The binder, an antibody Fv, covers a mostly helical surface of an Hpt domain-containing protein from Rhodobacterales, where charged side chains lie among alanines, leucines and isoleucines.

Target sequence: MAHFAILHHEEPVRLDPDSLEARYSELGPAGAENVVCRAMEELALRLSDLAALHRAGRLDQLARIARSMVAIAGQVGLTSFARVAGDVARCAQSGDPIALGATLCRLERIGDLSLTAVWDMQDPGI

Starting binder: VH: QVQLVQSGAEVKKPGASVKVSCKASGYSFTYDFIHWVRQAPGQGLEWMGYILTGYDLTKYNEKFRGKATMTSDTSASTAYMELSSLRSDDTAVYYCAREEDDSIALAYWGQGTTVTVSS VL: DIVMTQSPSTLSASVGDRVTITCKASQDVNDQLAWYQQKPGKAPKLLISDASTLQSGVPSRFSGSGSGTEFTLTISSLQPDDFATYFCQQAFFIPFTFGQGTKLEIK

In silico complex, binder last:
Amino acid sequence: MAHFAILHHEEPVRLDPDSLEARYSELGPAGAENVVCRAMEELALRLSDLAALHRAGRLDQLARIARSMVAIAGQVGLTSFARVAGDVARCAQSGDPIALGATLCRLERIGDLSLTAVWDMQDPGI
Amino acid sequence: QVQLVQSGAEVKKPGASVKVSCKASGYSFTYDFIHWVRQAPGQGLEWMGYILTGYDLTKYNEKFRGKATMTSDTSASTAYMELSSLRSDDTAVYYCAREEDDSIALAYWGQGTTVTVSS
Amino acid sequence: DIVMTQSPSTLSASVGDRVTITCKASQDVNDQLAWYQQKPGKAPKLLISDASTLQSGVPSRFSGSGSGTEFTLTISSLQPDDFATYFCQQAFFIPFTFGQGTKLEIK
Repeated sequence: MAHFAILHHEEPVRLDPDSLEARYSELGPAGAENVVCRAMEELALRLSDLAALHRAGRLDQLARIARSMVAIAGQVGLTSFARVAGDVARCAQSGDPIALGATLCRLERIGDLSLTAVWDMQDPGI
Repeated sequence: QVQLVQSGAEVKKPGASVKVSCKASGYSFTYDFIHWVRQAPGQGLEWMGYILTGYDLTKYNEKFRGKATMTSDTSASTAYMELSSLRSDDTAVYYCAREEDDSIALAYWGQGTTVTVSS
Repeated sequence: DIVMTQSPSTLSASVGDRVTITCKASQDVNDQLAWYQQKPGKAPKLLISDASTLQSGVPSRFSGSGSGTEFTLTISSLQPDDFATYFCQQAFFIPFTFGQGTKLEIK
């Protein structure tokens, strides 16, 4: 029996099963997996820009990138990721550096967990 | 006012390299995005990649990975793109461009640098 | 890669005409779509960002609409200065691909 202990710390990953099922129905298994994998690759690329912009103090650009990540994550049903990316954007706009740092850490952790969850669905490994 | 001024036209032989420069003025160059776009003669526009200046964090169109290398020099407010192992189908006008403040759309463009590769 | 397909490839029109150029994305790009105008020998000029946001200094006869996979650039009353090539670009997924272009010619 698989355990979720590592995935259940303080920020559980949520995937929208209705969005994922709709993708499978619309595109078939291979098509839906391709769309989700492409979205995850794009989000990983955006995370590196977010970290750099945070170090640089470029809060307006950081907020813009975070908002684009909300749209990408929402397209593929990564609802927890989308919510935390929205929090990053709001914290960047408000100029609260402690909250911004915290929400960025949450986003990176959720990103790692989301990637793992998506990967396990593609390669169920019996 | 934002201005991007590129280096002059280049004529190269196959196998050579070329380094195109893009000097920025009228805004804070460091920690901003500079994109590179090419246009072959009589053809459309092709996005090559961008660089986040200062950190030199780059994202490439996979088609140009290994062909193009983007760097920046923040003390000179200048972005660079080097093309290696030039072939005749690398003949094109190469543009640098800066994003609009509120979107990824490319609001400010250099005048373009013509690179001609011929035997 | 997201393929951006413009139609028509060439459009002949007269001064005063209303013209419409369509851009179709191979997958959903939300509203992350820009329109550019390019004249021979010149760099592209940004007209529209985020599908419908008109850029400063661009005449109000230009408008953009659409979301998802289909986008439209409209010129409500064509002027002599508007004969050029028009490109769309999606800015949602890297690589940020352009459409192949629409050449607008005088009839």

Structures and outcomes alike come from computational prediction, with nothing measured in a laboratory. Numbering is sequential along each chain. Binder residues are marked heavy-chain or light-chain, and the parent sequence is the best design so far.

## Design 1

Problem: The starting binder has no reliable pose from which to read contacts. What does glycine in place of heavy-chain Glu99, in CDR-H3, do?

Solution: Predicted affinity is higher, and this becomes the parent sequence. Glycine makes no lasting target contact, so it may help by removing a charge or letting the loop bend.

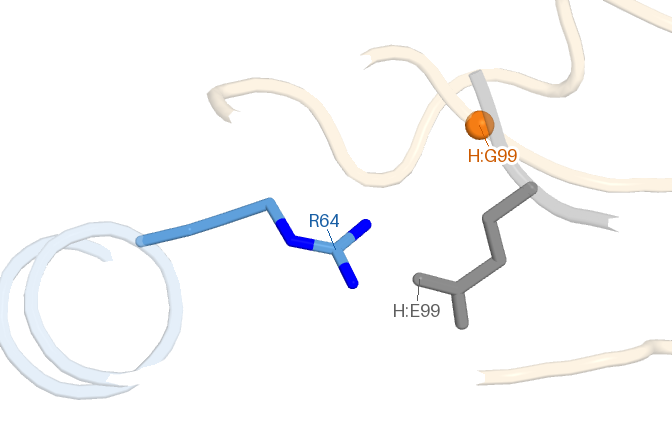
Glycine (new, orange) in place of heavy-chain Glu99 (old, gray), with target Arg64 (blue). These views use one predicted model apiece and draw its polar contacts as dashes; a bond that most other predictions lack is treated as absent in the text.

## Design 2

Problem: Heavy-chain Ile104 in CDR-H3 rests against target Arg64. How does valine in its place fare?

Solution: It ranks far worse, and no dependable pose emerges. Losing one carbon may loosen the packing in this parent, though the contacts do not explain so large an effect.

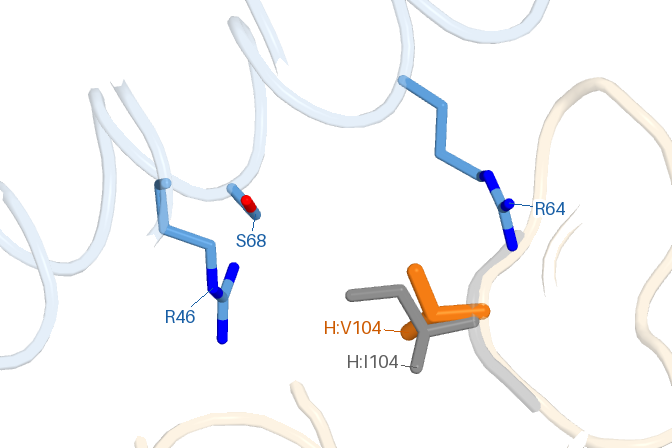
Valine in place of heavy-chain Ile104, overlaid on the parent pose with target Arg46, Arg64 and Ser68.

## Design 3

Problem: What follows from leucine in place of heavy-chain Tyr55, a CDR-H2 residue lying against target Ala52?

Solution: Predicted affinity is much lower, and the binder's placement is uncertain. A flat aromatic ring probably covers the small alanine better than a branched side chain does.

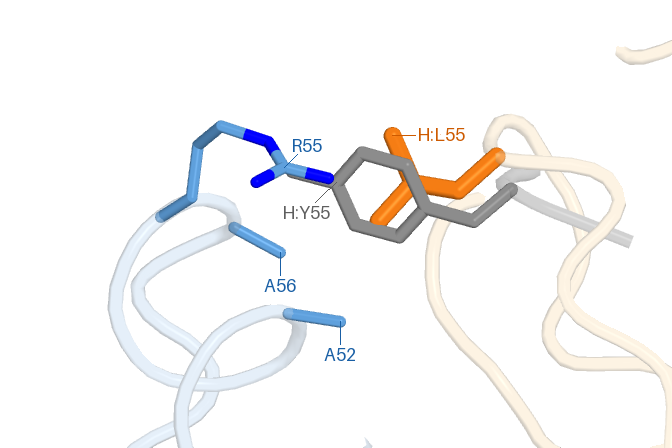
Leucine in place of heavy-chain Tyr55, with target Ala52, Arg55 and Ala56.

## Design 4

Problem: Light-chain Asn30 (CDR-L1) touches target Ala71, while light-chain Phe93 (CDR-L3) covers target Arg38, Ala39, Glu42 and Ile72. What happens with serine in place of Asn30 and threonine in place of Phe93?

Solution: This is a far poorer predicted binder, without a trustworthy pose. Losing the ring's broad contact is a plausible cause, but the two effects cannot be separated.

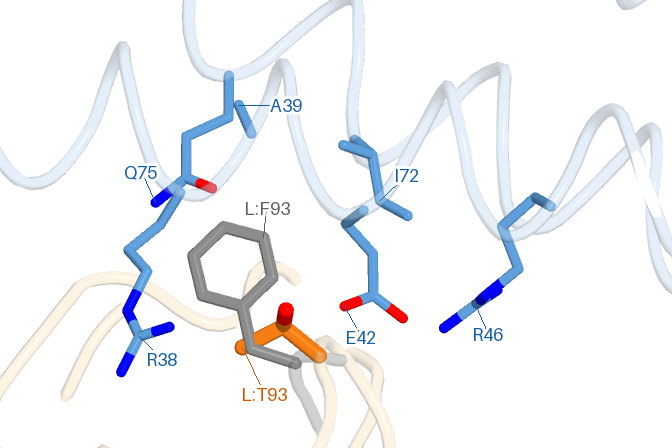
Threonine in place of light-chain Phe93, overlaid on the parent pose near target Arg38, Ala39, Glu42 and Ile72.

## Design 5

Problem: Heavy-chain Glu100 in CDR-H3 only grazes target Arg64. What does tryptophan in its place do?

Solution: It is predicted to weaken binding greatly. No reliable pose remains, perhaps because the bulky ring distorts the loop.

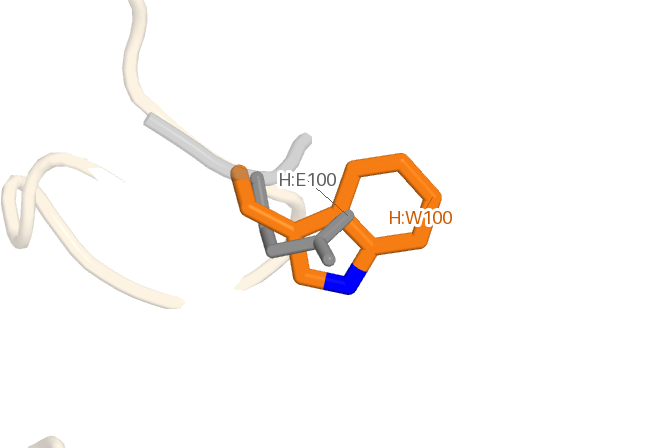
Tryptophan in place of heavy-chain Glu100, with no target residue near enough to draw.

## Design 6

Problem: Light-chain Ile94 in CDR-L3 leans on target Glu42 and shares a backbone hydrogen bond with it. How does threonine in its place rank?

Solution: It ranks far better and becomes the parent sequence. Threonine keeps both contacts, adding a side-chain hydrogen bond to target Glu42 and a backbone one to target Arg38. Pairing a hydroxyl with the carboxylate likely helps, even though heavy-chain Lys59 loses its salt bridge to target Asp49.

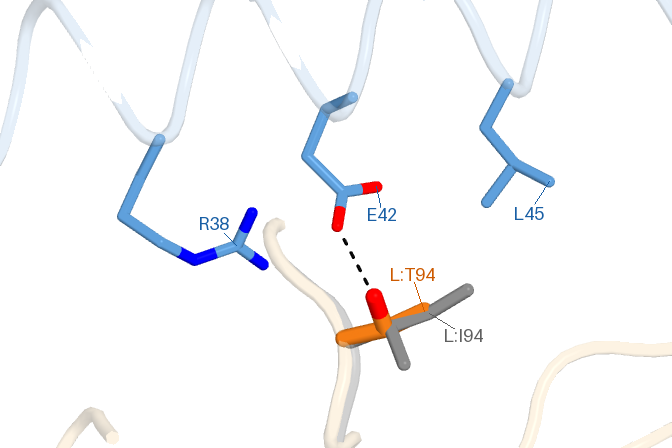
Threonine in place of light-chain Ile94, with target Arg38, Glu42 and Leu45.

## Design 7

Problem: Heavy-chain Tyr55 now covers target Ala52 and Ala56, and heavy-chain Glu100 has no consistent contact. What about phenylalanine in place of Tyr55 with aspartate in place of Glu100?

Solution: Predicted affinity is about the same, and neither is kept. Phenylalanine covers both alanines, while aspartate brushes target Gln61 and Arg64. Conserving the ring and the charge apparently disturbs little.

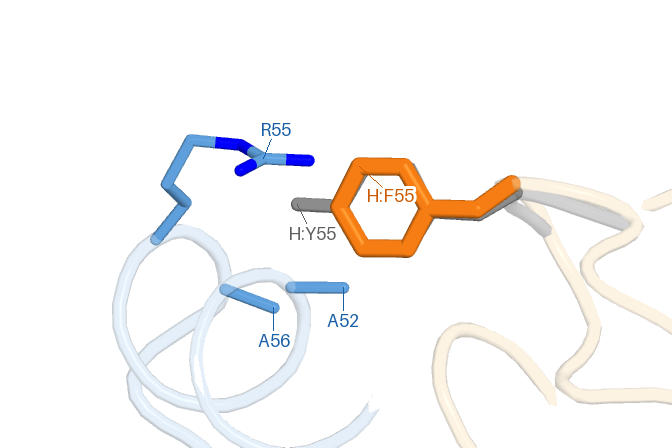
Phenylalanine in place of heavy-chain Tyr55, with target Ala52, Arg55 and Ala56.

## Design 8

Problem: Heavy-chain Tyr50 in CDR-H2 hydrogen-bonds to target Asp49. How does phenylalanine in its place fare?

Solution: The design ranks far worse and cannot be placed with confidence. Only the hydroxyl is removed, which suggests that its bond to the aspartate anchors the binder.

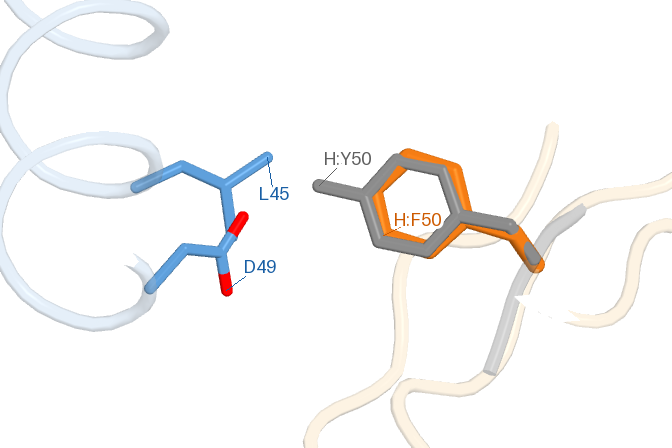
Phenylalanine in place of heavy-chain Tyr50, with target Leu45 and Asp49.

## Design 9

Problem: What does phenylalanine in place of heavy-chain Tyr55, over target Ala52 and Ala56, do alone?

Solution: The ranking hardly moves, so the parent sequence stays. The ring meets both alanines and target Arg55, so this hydroxyl seems dispensable.

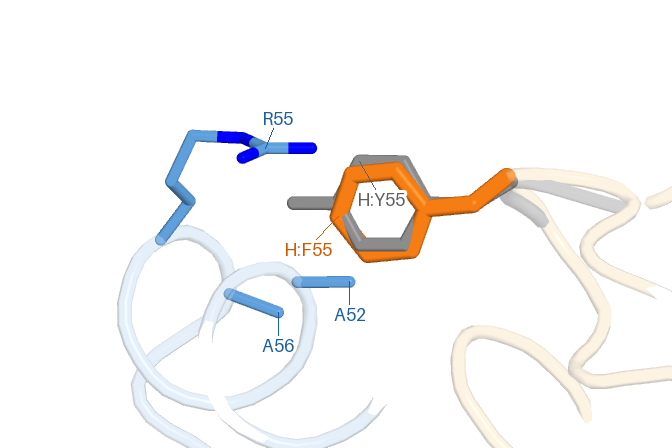
Phenylalanine in place of heavy-chain Tyr55, beside target Ala52, Arg55 and Ala56.

## Design 10

Problem: Heavy-chain Ser103 in CDR-H3 lightly touches target Arg64. What comes of glycine in its place?

Solution: Predicted binding is essentially unchanged, and serine stays. Glycine skims target Gln61 and Arg64. Light-chain Asn30 gains contact with target Ala71, and light-chain Asp50 a salt bridge to target Arg64, so added contacts need not improve a design.

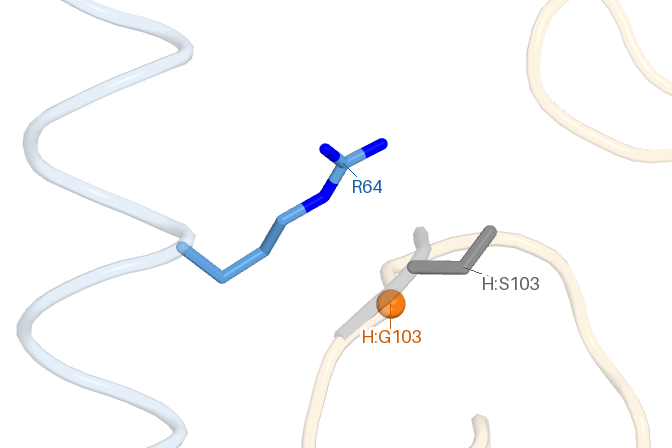
Glycine in place of heavy-chain Ser103, with target Arg64.

## Design 11

Problem: Heavy-chain Ile104 lies against target Arg64, and light-chain Phe96 in CDR-L3 just reaches target Arg46. What happens with valine in place of Ile104 and tyrosine in place of Phe96?

Solution: This is a better predicted binder, and both substitutions enter the parent sequence. Valine keeps the packing, and tyrosine hydrogen-bonds to target Arg46. That bond may explain the gain, although tyrosine is not tested alone. Valine's cost in Design 2 seems to depend on the surrounding sequence.

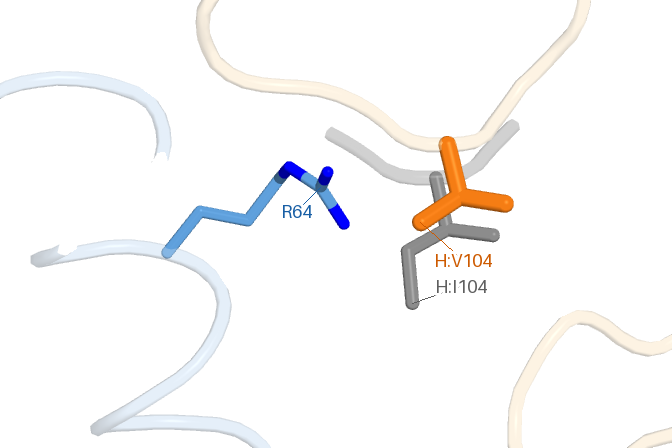
Valine in place of heavy-chain Ile104, with target Arg64.

## Design 12

Problem: Heavy-chain Tyr55 covers target Ala52 and Arg55, and light-chain Thr94 hydrogen-bonds to target Arg38 and Glu42. How does leucine in place of Tyr55 fare with isoleucine in place of Thr94?

Solution: Predicted affinity is far lower, with no credible pose. Both substitutions probably contribute, since each incoming residue ranks poorly in an earlier single comparison.

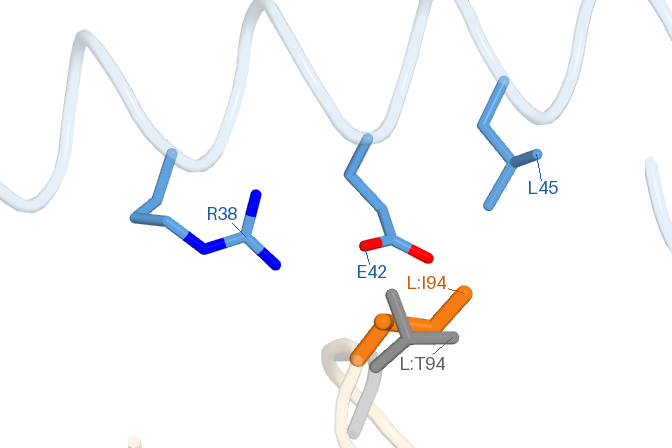
Isoleucine in place of light-chain Thr94, overlaid on the parent pose with target Arg38, Glu42 and Leu45.

## Design 13

Problem: Heavy-chain Asp32 in CDR-H1 forms a salt bridge with target Arg58 and a hydrogen bond with target Gln61. Heavy-chain Tyr50 bonds to target Asp49. What about serine in place of Asp32 and asparagine in place of Tyr50?

Solution: The pair ranks far worse. The binder adopts a different pose, where serine has no stable contact and asparagine grazes target Gln75. Losing polar anchors likely causes the shift, though each substitution's share is unknown.

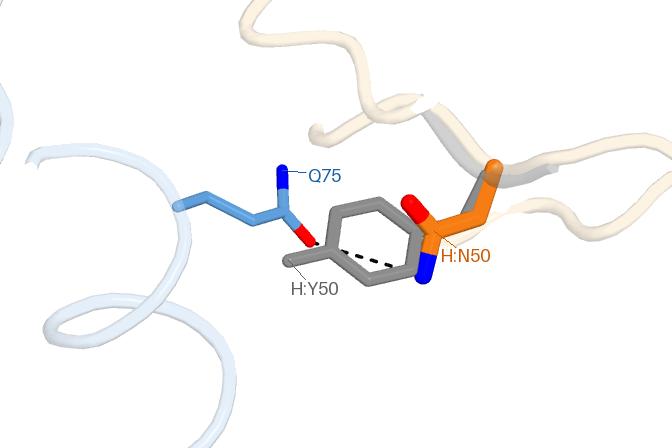
Asparagine in place of heavy-chain Tyr50, with target Gln75 and the parent overlaid on the new pose.

## Design 14

Problem: Heavy-chain Val104 sits against target Arg64. What does tryptophan in its place do?

Solution: It ranks about level, and valine stays. Tryptophan rests on the same arginine, suggesting room for bulk but no reward for it.

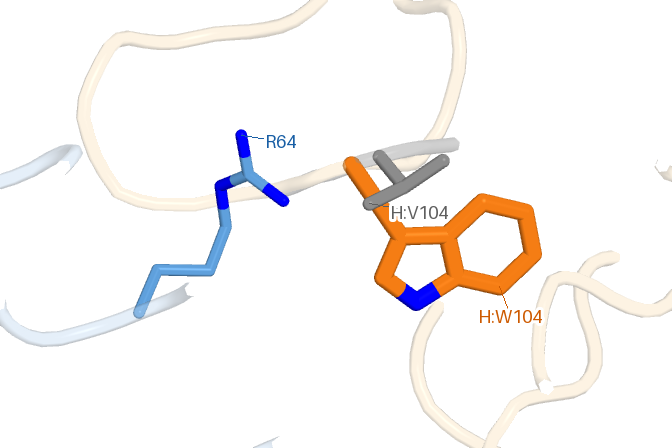
Tryptophan in place of heavy-chain Val104, with target Arg64.

## Design 15

Problem: Heavy-chain Leu57 in CDR-H2 skims target Ser48, Asp49 and Ala52, while light-chain Thr94 bonds to target Arg38 and Glu42. What follows from asparagine in place of Leu57 and isoleucine in place of Thr94?

Solution: Together they are predicted to weaken binding sharply. Asparagine makes the same faint contacts, and heavy-chain Lys59 regains its salt bridge to target Asp49. Isoleucine keeps the backbone bonds but lacks the side-chain bond to target Glu42. Design 6 points to that loss, though asparagine may contribute.

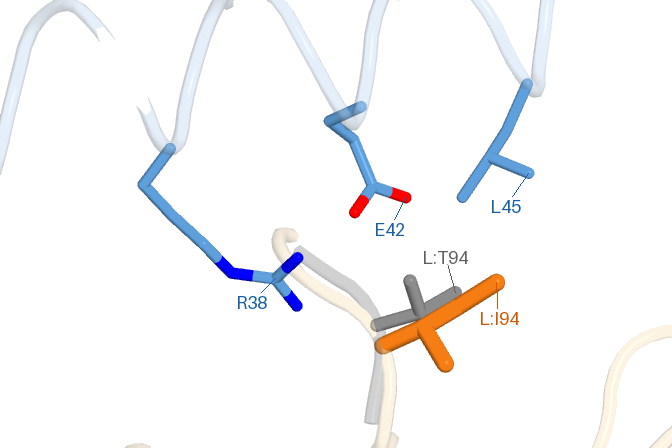
Isoleucine in place of light-chain Thr94, with target Arg38, Glu42 and Leu45.

## Design 16

Problem: Light-chain Tyr96 hydrogen-bonds to target Arg46. How does methionine in its place rank?

Solution: It ranks worse. Methionine has no persistent contact, and packing is lost between light-chain Phe93 and target Ile72, and between light-chain Thr94 and target Glu42. Tyrosine may therefore help seat the whole loop.

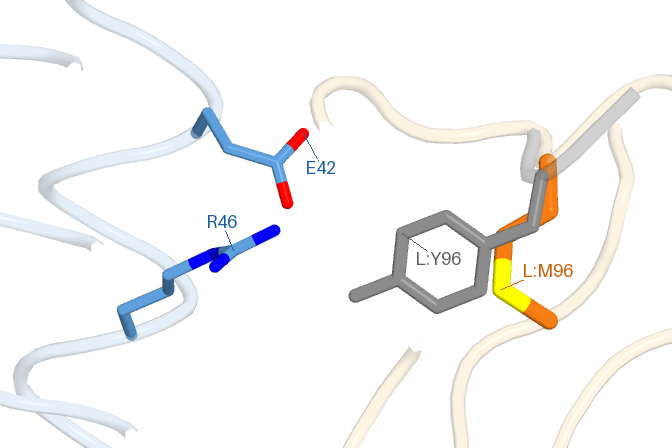
Methionine in place of light-chain Tyr96, with target Glu42 and Arg46.

## Design 17

Problem: Heavy-chain Asp32 engages target Arg58 and Gln61, and heavy-chain Tyr55 covers target Ala52 and Arg55. What happens with tyrosine in place of Asp32 and methionine in place of Tyr55?

Solution: The result is a much poorer predicted binder with no settled pose. Losing the charge pair, the ring at heavy-chain position 55, or both could be responsible.

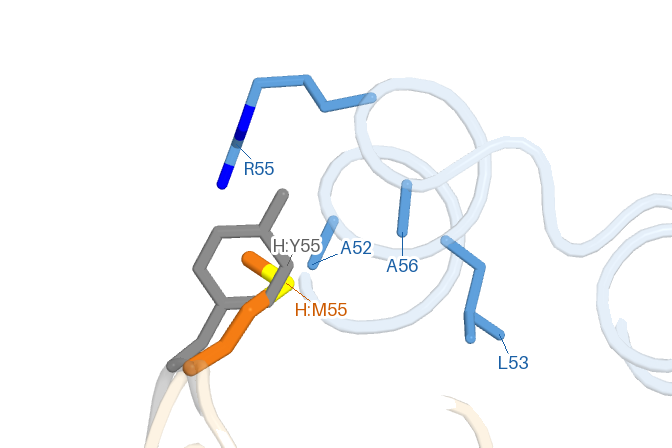
Methionine in place of heavy-chain Tyr55, overlaid on the parent pose with target Ala52, Leu53, Arg55 and Ala56.

## What the target wants

Design 11 is the best overall, carrying heavy-chain Gly99 and Val104 and light-chain Thr94 and Tyr96. It ranks far better than the start, and its interface is predicted with moderate confidence.

Final binder: VH: QVQLVQSGAEVKKPGASVKVSCKASGYSFTYDFIHWVRQAPGQGLEWMGYILTGYDLTKYNEKFRGKATMTSDTSASTAYMELSSLRSDDTAVYYCARGEDDSVALAYWGQGTTVTVSS VL: DIVMTQSPSTLSASVGDRVTITCKASQDVNDQLAWYQQKPGKAPKLLISDASTLQSGVPSRFSGSGSGTEFTLTISSLQPDDFATYFCQQAFFTPYTFGQGTKLEIK

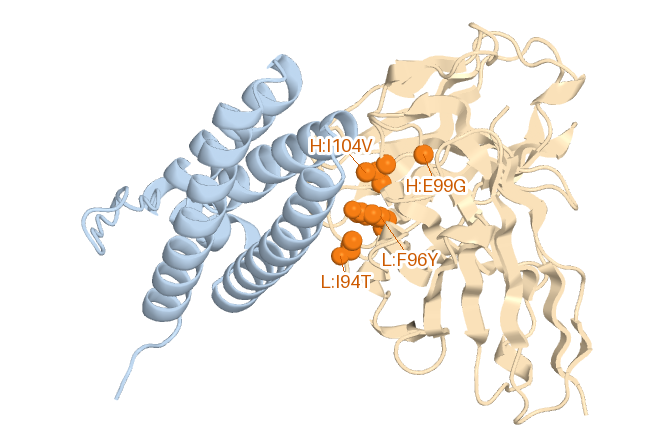
The final complex, with the target pale blue, the binder pale orange and side chains that differ from the start as orange spheres.

The predictions favor hydroxyl groups facing the target's charges: heavy-chain Tyr50 at target Asp49, light-chain Thr94 at target Glu42 and light-chain Tyr96 at target Arg46. They also favor an aromatic ring at heavy-chain position 55, over target Ala52, and glycine over glutamate at heavy-chain position 99.

The acidic heavy-chain Asp32 and aromatic light-chain Phe93 look worth keeping, though both are changed only in pairs. Heavy-chain Phe33 and light-chain Phe92 supply broad packing but are untested. Heavy-chain position 104 accepts valine or tryptophan in the final setting.

The predictions argue against removing those three hydroxyls, or putting leucine at heavy-chain position 55 or tryptophan at heavy-chain position 100.